The surface this binder covers on its target, a DUF2797 domain-containing protein from Halobacteriales, combines exposed β-strand edges with a patch of leucines and valines bordered by charged side chains. The binder is an 80-residue minibinder. No binding measurements are involved here: every structure and every effect is a prediction.

The target: MDCYQEHAVYLAAFAPATFKVGVTRLERLDARWREQGADRAAHLHSVSNGRLAREIEAEIAADVGDSVRVPTKVEGLARPVDDDAWRSLLAAFDPVRTADLDYGLDLDARPVADTLAAGSVRGLKGRVLVLERAATTYAVDLRDLVGYEVTTGRSERDLQSSLGAFS

The starting binder: MEKVKPFPVKAYLEIKYDEDDDELYLYLYVPKDEDKEDAKEALEQLAEAIKEQLPDYDVEIKDLEEEGDFVFVLILRRKQ

Co-folded model of the target and the binder:
């Protein structure tokens, strides 16, 4: 039997009230929610193949959307989830289960979006690493550590820092 | 409610790129007064997140076994 082809259709919420629908292999559902940095999630359907799952996703995405950009996720990092909006969305479905995810950040203010090379670690939420330096918090997108332009520029900064350490 | 493990220790992160080997080095410094088992948990949490978010990279983990603060390094190498 093709159990590796079984897929889940899910909803994810990002504080305060940005929602998306997604599809992933059923065995990866909880990991997908964590790697997305979801604050709330709901397992809507389990289906036997990816084509059917994508068809269901597309129908829901007409109203909800199927992606959330990292700047939008960062904008909500210090904000509470609008649970009334989340419950209103869920009322249209009969989820298999729901989840609330707490990443332990407890931020008072929105972090500055920046690529900081060093800092005290506040925590990690999906793709976003939160660092602190000089009483300011910074949101670092992990994908930016190894992006084409960022990776190319980092060698110059690291070399200068290393040369300074030898003086 | 499902708790994602919070980052359990105070830690300082430093990122360096080795152009010669095309490797990214993430140094995690954890104060000596933290519990070493909690520091290992923080290291595993960071390594897991990197593996999930950067699937094109392998992650090697080393404990540098310094006498003072705990120092770990995660070495990211592009998969072959």
């Amino acid at each position: 039997m093709d159990c590796y082809q079984e897929h889940a259709v899910y909803l994810a919420a990002f504080a305060p009230a940005t929602f998306k629908v997604g599809v992933t292999r059923l065995e990866r559902l909880d990991a997908r929610w964590r790697e997305q940095g979801a604050d709330r999630a709901a397992h809507l359907h389990s289906v036997s193949n990816g084509r059917l799952a994508r068809e269901i996703e597309a129908e829901i995405a007409a109203d909800v959307g199927d992606s959330v950009r990292v700047p939008t996720k960062v904008e909500g990092l210090a904000r509470p989830v609008d649970d009334d909006a989340w419950r209103s969305l869920l009322a249209a479905f009969d989820p298999v289960r729901t989840a609330d995810l707490d990443y332990g950040l407890d931020l008072d203010a929105r972090p500055v979006a920046d690529t900081l090379a060093a800092g005290s670690v506040r925590g990690l939420k999906g793709r976003v690493l939160v660092l602190e330096r000089a009483a300011t918090t910074y949101a670092v997108d992990l994908r930016d550590l190894v992006g084409y332009e960022v990776t190319t520029g980092r060698s110059e900064r690291d070399l200068q820092s290393s040369l300074g350490a030898f003086s | 409610m499902e708790k994602v493990k919070p980052f359990p220790v105070k830690a300082y992160l430093e990122i360096k790129y080795d152009e010669d080997d095309d490797e990214l080095y993430l140094y995690l410094y954890v104060p000596k007064d933290e519990d070493k088992e909690d520091a290992k948990e923080a290291l595993e949490q960071l390594a897991e997140a990197i593996k999930e978010q950067l699937p094109d990279y392998d992650v090697e983990i080393k404990d540098l076994e310094e006498e003072g603060d705990f120092v770990f390094v995660l070495i990211l190498r592009r998969k072959q």

All mutations are in the binder, and each mutant is built on and compared with the incumbent, the best design so far.

How does F7→W stack up against the starting design?

Result: Ahead on predicted binding. In a binder loop, F7 rests against the target's V121. Tryptophan keeps that contact and extends to G123 and L124, so its larger ring probably helps by covering more nonpolar surface. This mutant becomes the incumbent.

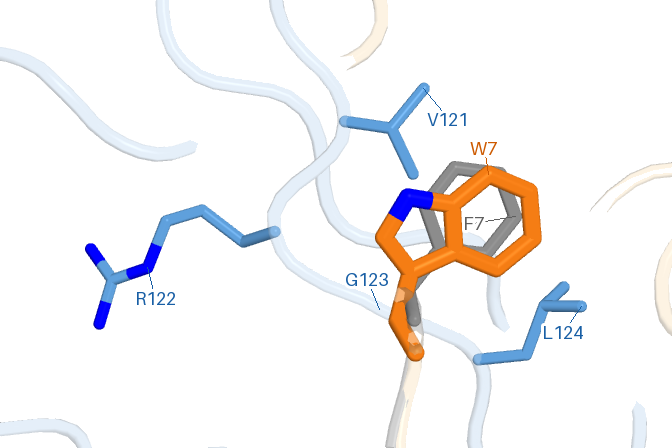
F7→W beside target V121, G123 and L124, with the old side chain gray, the new one orange and target residues blue. Throughout, dashed lines are the polar contacts of just the one model drawn; some don't hold up in repeat predictions, and the text doesn't count them.

Does V4→N + Y12→E + Q53→E make the binder bind better?

Result: No, predicted binding stays about the same. On the binder's first strand, N4 only grazes the target where valine lay against R34, L101 and Y103. On the second, E12 exchanges tyrosine's contacts with target A118 and G119 for hydrogen bonds to S120. In the helix, E53 loses glutamine's hydrogen bond to the target's E35 backbone but forms a salt bridge with R127. The pose shifts, and gains may offset losses. The incumbent stays.

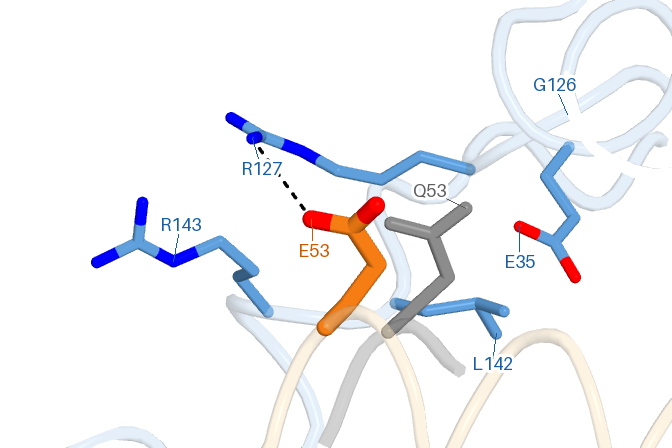
Q53→E with target E35, R127, L142 and R143.

Would M1→R disrupt binding?

Result: No, modelled binding looks undisturbed. Like methionine, arginine lies against the target's D100, and it adds a salt bridge as the pose shifts. An ion pair at the chain's end may gain little over contact with water. The mutation is dropped.

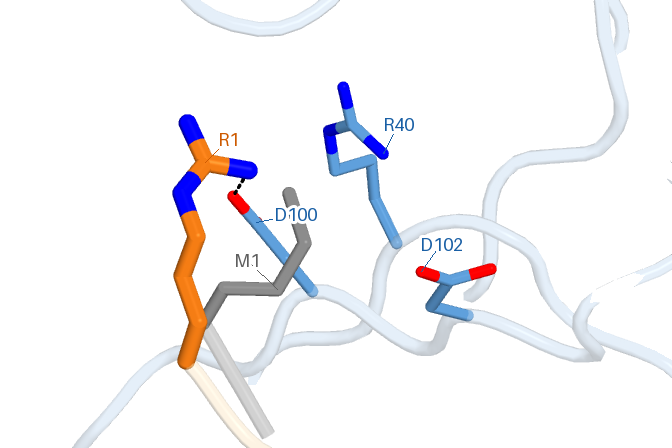
M1→R with target D100 and D102.

Is binding lower or higher after A11→G + A49→Q?

Result: Far lower, in the prediction. G11, on the second strand, keeps its backbone hydrogen bond to target V121 but loses alanine's packing there. Q49, in the helix, still touches target L124 and adds a hydrogen bond to the G126 backbone. The binder shifts, taking W7 off the target's G123 and L124. Glycine tends to destabilize strands, making it a plausible culprit, but neither mutation is tested alone. Both are discarded.

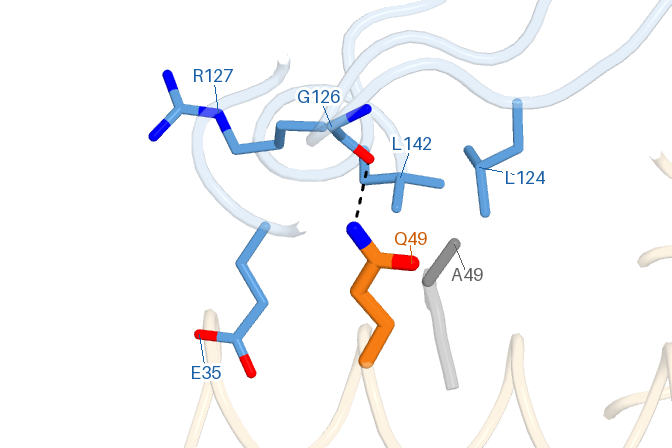
A49→Q with target L124, G126 and R127.

Does M1→N + E52→Y + L54→K lose or gain affinity?

Result: Neither, by prediction. N1 loosens the contact with target D100. Y52 still lies against target E35, without glutamate's like charge. Just past the helix, K54 trades leucine's packing on target R143 and V146 for a hydrogen bond to the L145 backbone. Relief from repulsion may balance lost packing, and the incumbent holds.

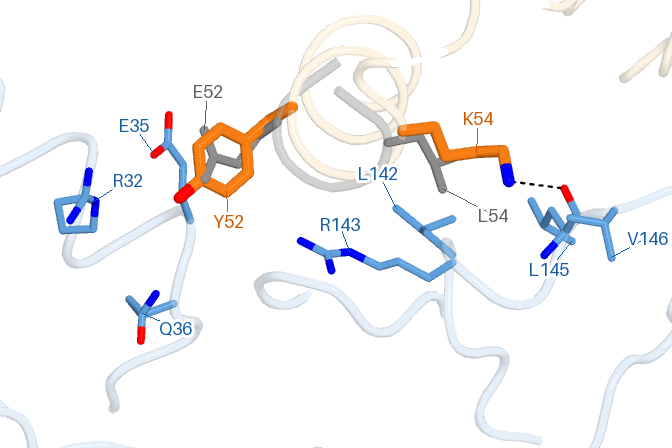
L54→K and E52→Y with target E35, R143, L145 and V146.

How does V4→G compare with the incumbent?

Result: Roughly level on computed binding. Valine's contacts with target R34, L101 and Y103 vanish, leaving a backbone hydrogen bond to D102. This side chain apparently contributes little. V4 is retained.

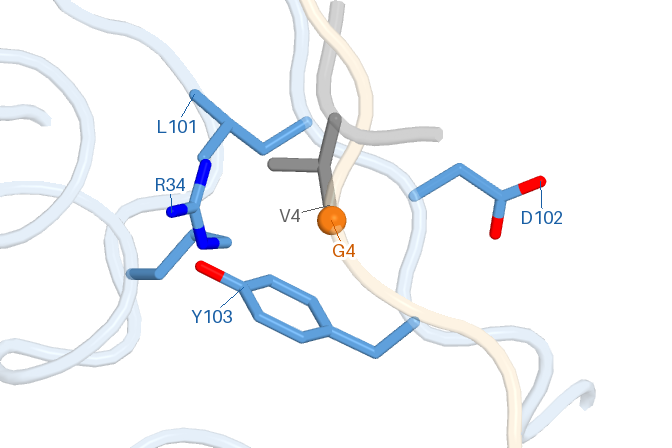
V4→G with target R34, L101, D102 and Y103.

Does Q53→M improve binding?

Result: No, it is predicted to bind worse. Q53 hydrogen-bonds to the target's E35 backbone and, through its own backbone, to R143, while packing against R127 and L142. Methionine keeps only the R127 contact. A site flanked by arginines seems to call for a polar side chain, and the mutant is rejected.

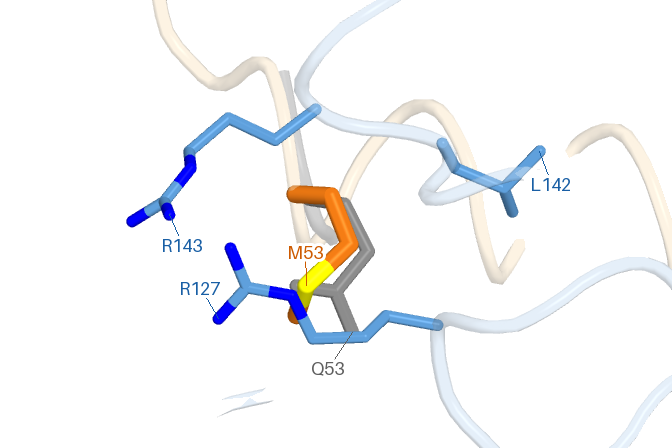
Q53→M with target R127, L142 and R143, the old binder overlaid on the new pose.

Would K3→Y + Q53→E disrupt binding?

Result: No, predicted binding is about unchanged. K3 barely reaches target D102 in the incumbent, whereas Y3 settles against A99. E53 forms salt bridges with target R127 and R143 but gives up glutamine's contacts with E35 and L142, which may cancel the benefit. Neither mutation is adopted here.

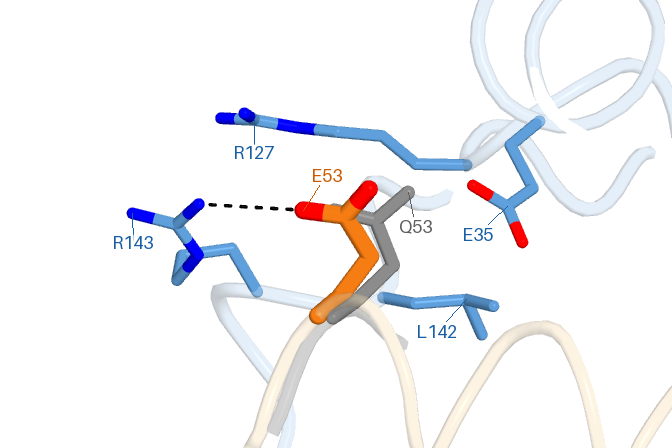
Q53→E with target E35, R127, L142 and R143, the old binder overlaid on the new pose.

Is binding lower or higher after I15→Q + A49→Q + Q53→E?

Result: Higher, as modelled. On the second strand, I15 packs and pairs its backbone with target A117, while Q15 hydrogen-bonds to that residue's backbone and lies against L116. Q49 leaves target L124 for E35, G126, R127 and L142, hydrogen-bonding to the E35 backbone. E53 again bridges target R127 and R143, and binder L46 and I50 close onto target L142.

Q49 thus takes over contacts that Q53 used to make, which could explain why glutamate now pays off. That remains an inference, since the mutations arrive together. All three enter the incumbent.

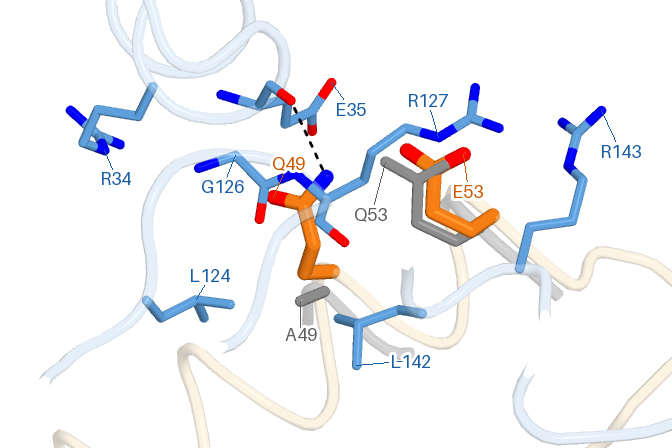
Q53→E and A49→Q with target E35, G126, R127, L142 and R143, the old binder overlaid on the new pose.

Does M1→D + E14→L lose or gain affinity?

Result: Predicted affinity hardly moves. M1 now rests on target T98, which aspartate only brushes. Glutamate and leucine at binder position 14 both merely skim target A117, so the added hydrophobicity probably has little to bury itself against. The incumbent is unchanged.

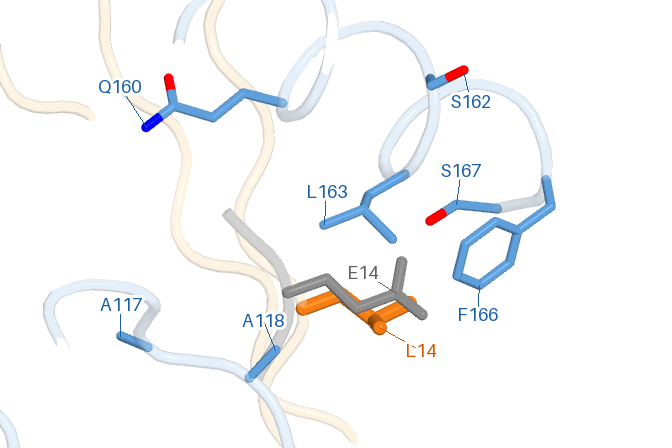
E14→L with target A117 and A118.

How does K3→Y + K5→Y stack up against the incumbent?

Result: Ahead on predicted binding. Both lysines make only glancing contact. Y3 hydrogen-bonds to target D30 and R97 and packs against D30, A99 and L101. In the adjoining loop, Y5 lies on target R34 and Y103. The pose shifts so that the backbones of binder M1, Y3 and Y5 pair with the target strand at T98, D100 and D102.

Tyrosine offers a flat ring and a polar tip, which likely suits this mixed surface. K3→Y appeared earlier in a mutant that only tied, so Y5 or the new background may be needed. Both are carried forward.

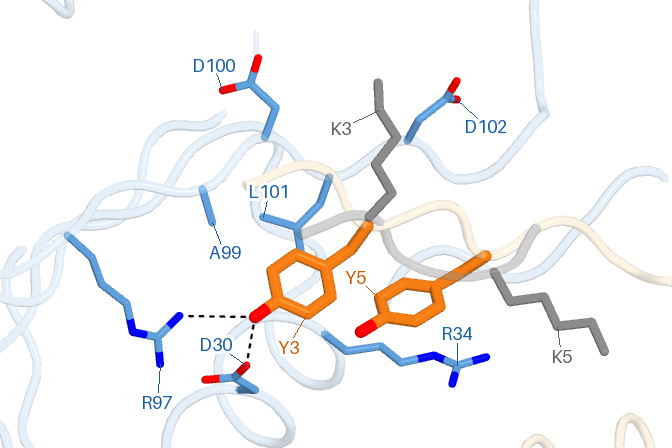
K3→Y and K5→Y with target D30, R34, R97, A99, L101 and D102.

Does Y3→K + Y5→K + L54→N make the binder bind better?

Result: No, modelled binding is worse. The restored lysines find no stable contact, the pose moves, and the backbone pairing made by binder positions 1, 3 and 5 is lost. N54 replaces leucine's packing on target R143 and V146 with a hydrogen bond to the L142 backbone. The decline fits a role for the tyrosines, though N54 may contribute. The incumbent stands.

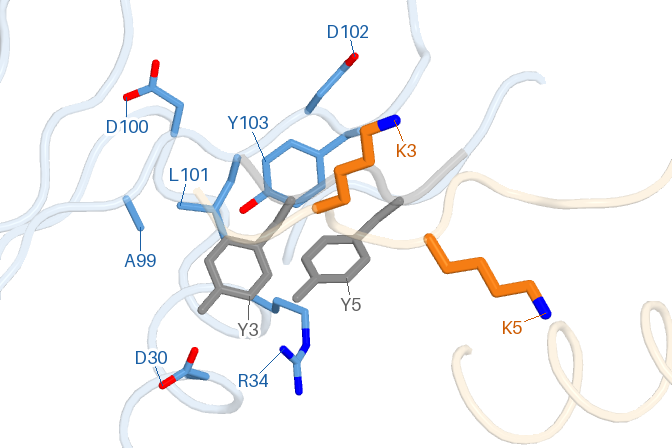
Y3→K and Y5→K with target D30, R34, D100, D102 and Y103.

Would Y5→A + L13→F disrupt binding?

Result: Yes, predicted binding falls sharply. A5 loses tyrosine's hold on target R34, Y103 and D102. On the second strand, F13 keeps the backbone bond to target G119 and the contact with L131, but touches L129 instead of V121. The binder shifts, and its Q15 loses target L116 and the hydrogen bond to A117. The missing tyrosine, an oversized phenylalanine or both could be responsible. Neither mutation is kept.

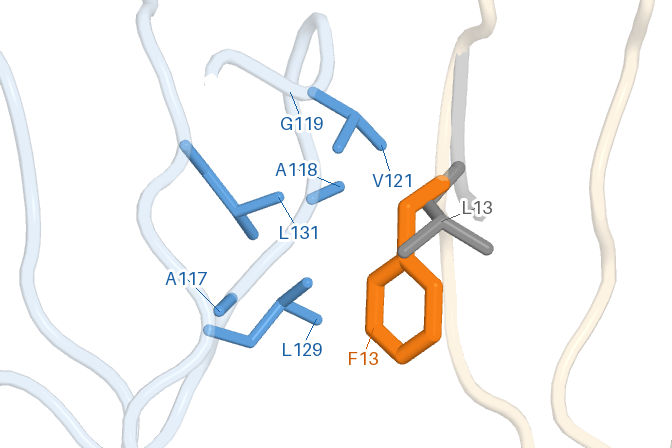
L13→F with target G119, V121, L129 and L131.

Is binding lower or higher after V4→K + L46→A?

Result: Essentially the same, as computed. K4 makes a salt bridge with target D102, which valine scarcely touches. In the helix, A46 largely gives up leucine's packing on target L124 and L142. The changes may compensate, or both may be minor. The incumbent remains.

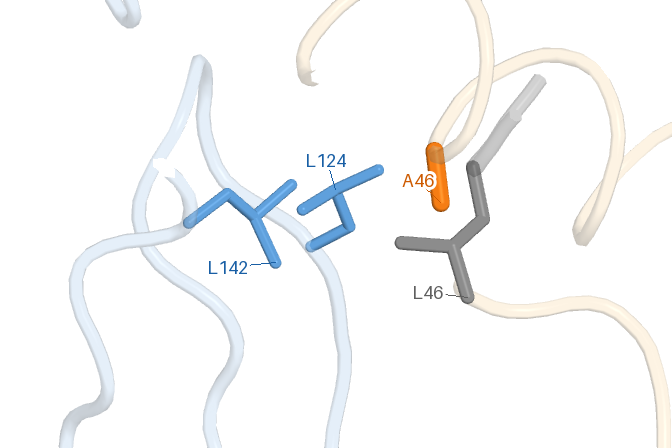
L46→A with target L124 and L142.

Does L54→V lose or gain affinity?

Result: Neither, in the model. Valine packs against target R143 and V146 just as leucine does, so a smaller nonpolar side chain seems sufficient. L54 stays.

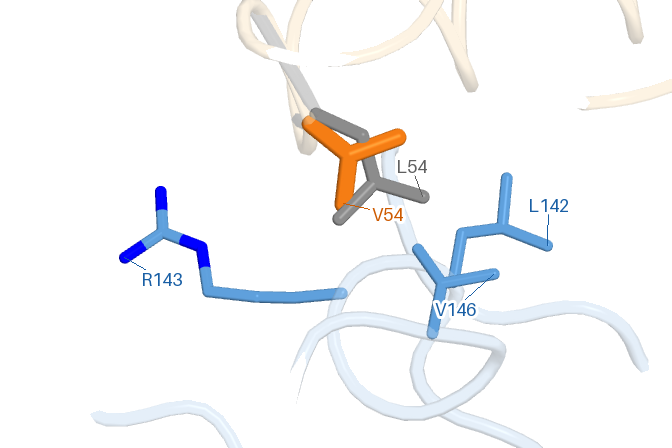
L54→V with target R143 and V146, the old binder overlaid on the new pose.

The best design overall carries K3→Y + K5→Y + F7→W + I15→Q + A49→Q + Q53→E. It is predicted to bind far better than the start, with a confidently modelled interface.

Its sequence: MEYVYPWPVKAYLEQKYDEDDDELYLYLYVPKDEDKEDAKEALEQLAEQIKEELPDYDVEIKDLEEEGDFVFVLILRRKQ

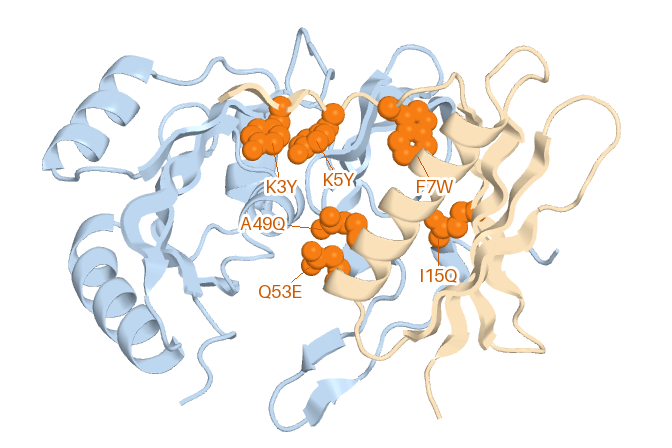
The final complex, with the target pale blue, the binder pale orange and side chains that differ from the start as orange spheres.

For this target, the predictions favor backbone pairing along both strand edges, supported by well-fitted side chains. Against the target's T98 to D102, they favor tyrosines at binder positions 3 and 5. Against its G119 to V121, they favor keeping binder A11 and L13, with tryptophan at 7 extending toward target L124. Of the retained mutations, only the tryptophan is shown to help on its own.

In the helix, the favored arrangement puts glutamine at 49 by the target's E35 backbone and glutamate at 53 between its R127 and R143, a pairing that succeeds in the models alongside binder Q15. Nonpolar I50 and L54 cover target L142, L145 and V146. Binder positions 1, 4 and 14 look tolerant, and an extra salt bridge is no guarantee of improvement.

The predictions argue against methionine at 53 and against returning the tyrosines to lysine. They argue most strongly against A11→G + A49→Q and Y5→A + L13→F. Each of those pairs alters a second-strand side chain that packs on target V121, so that snug fit appears worth preserving.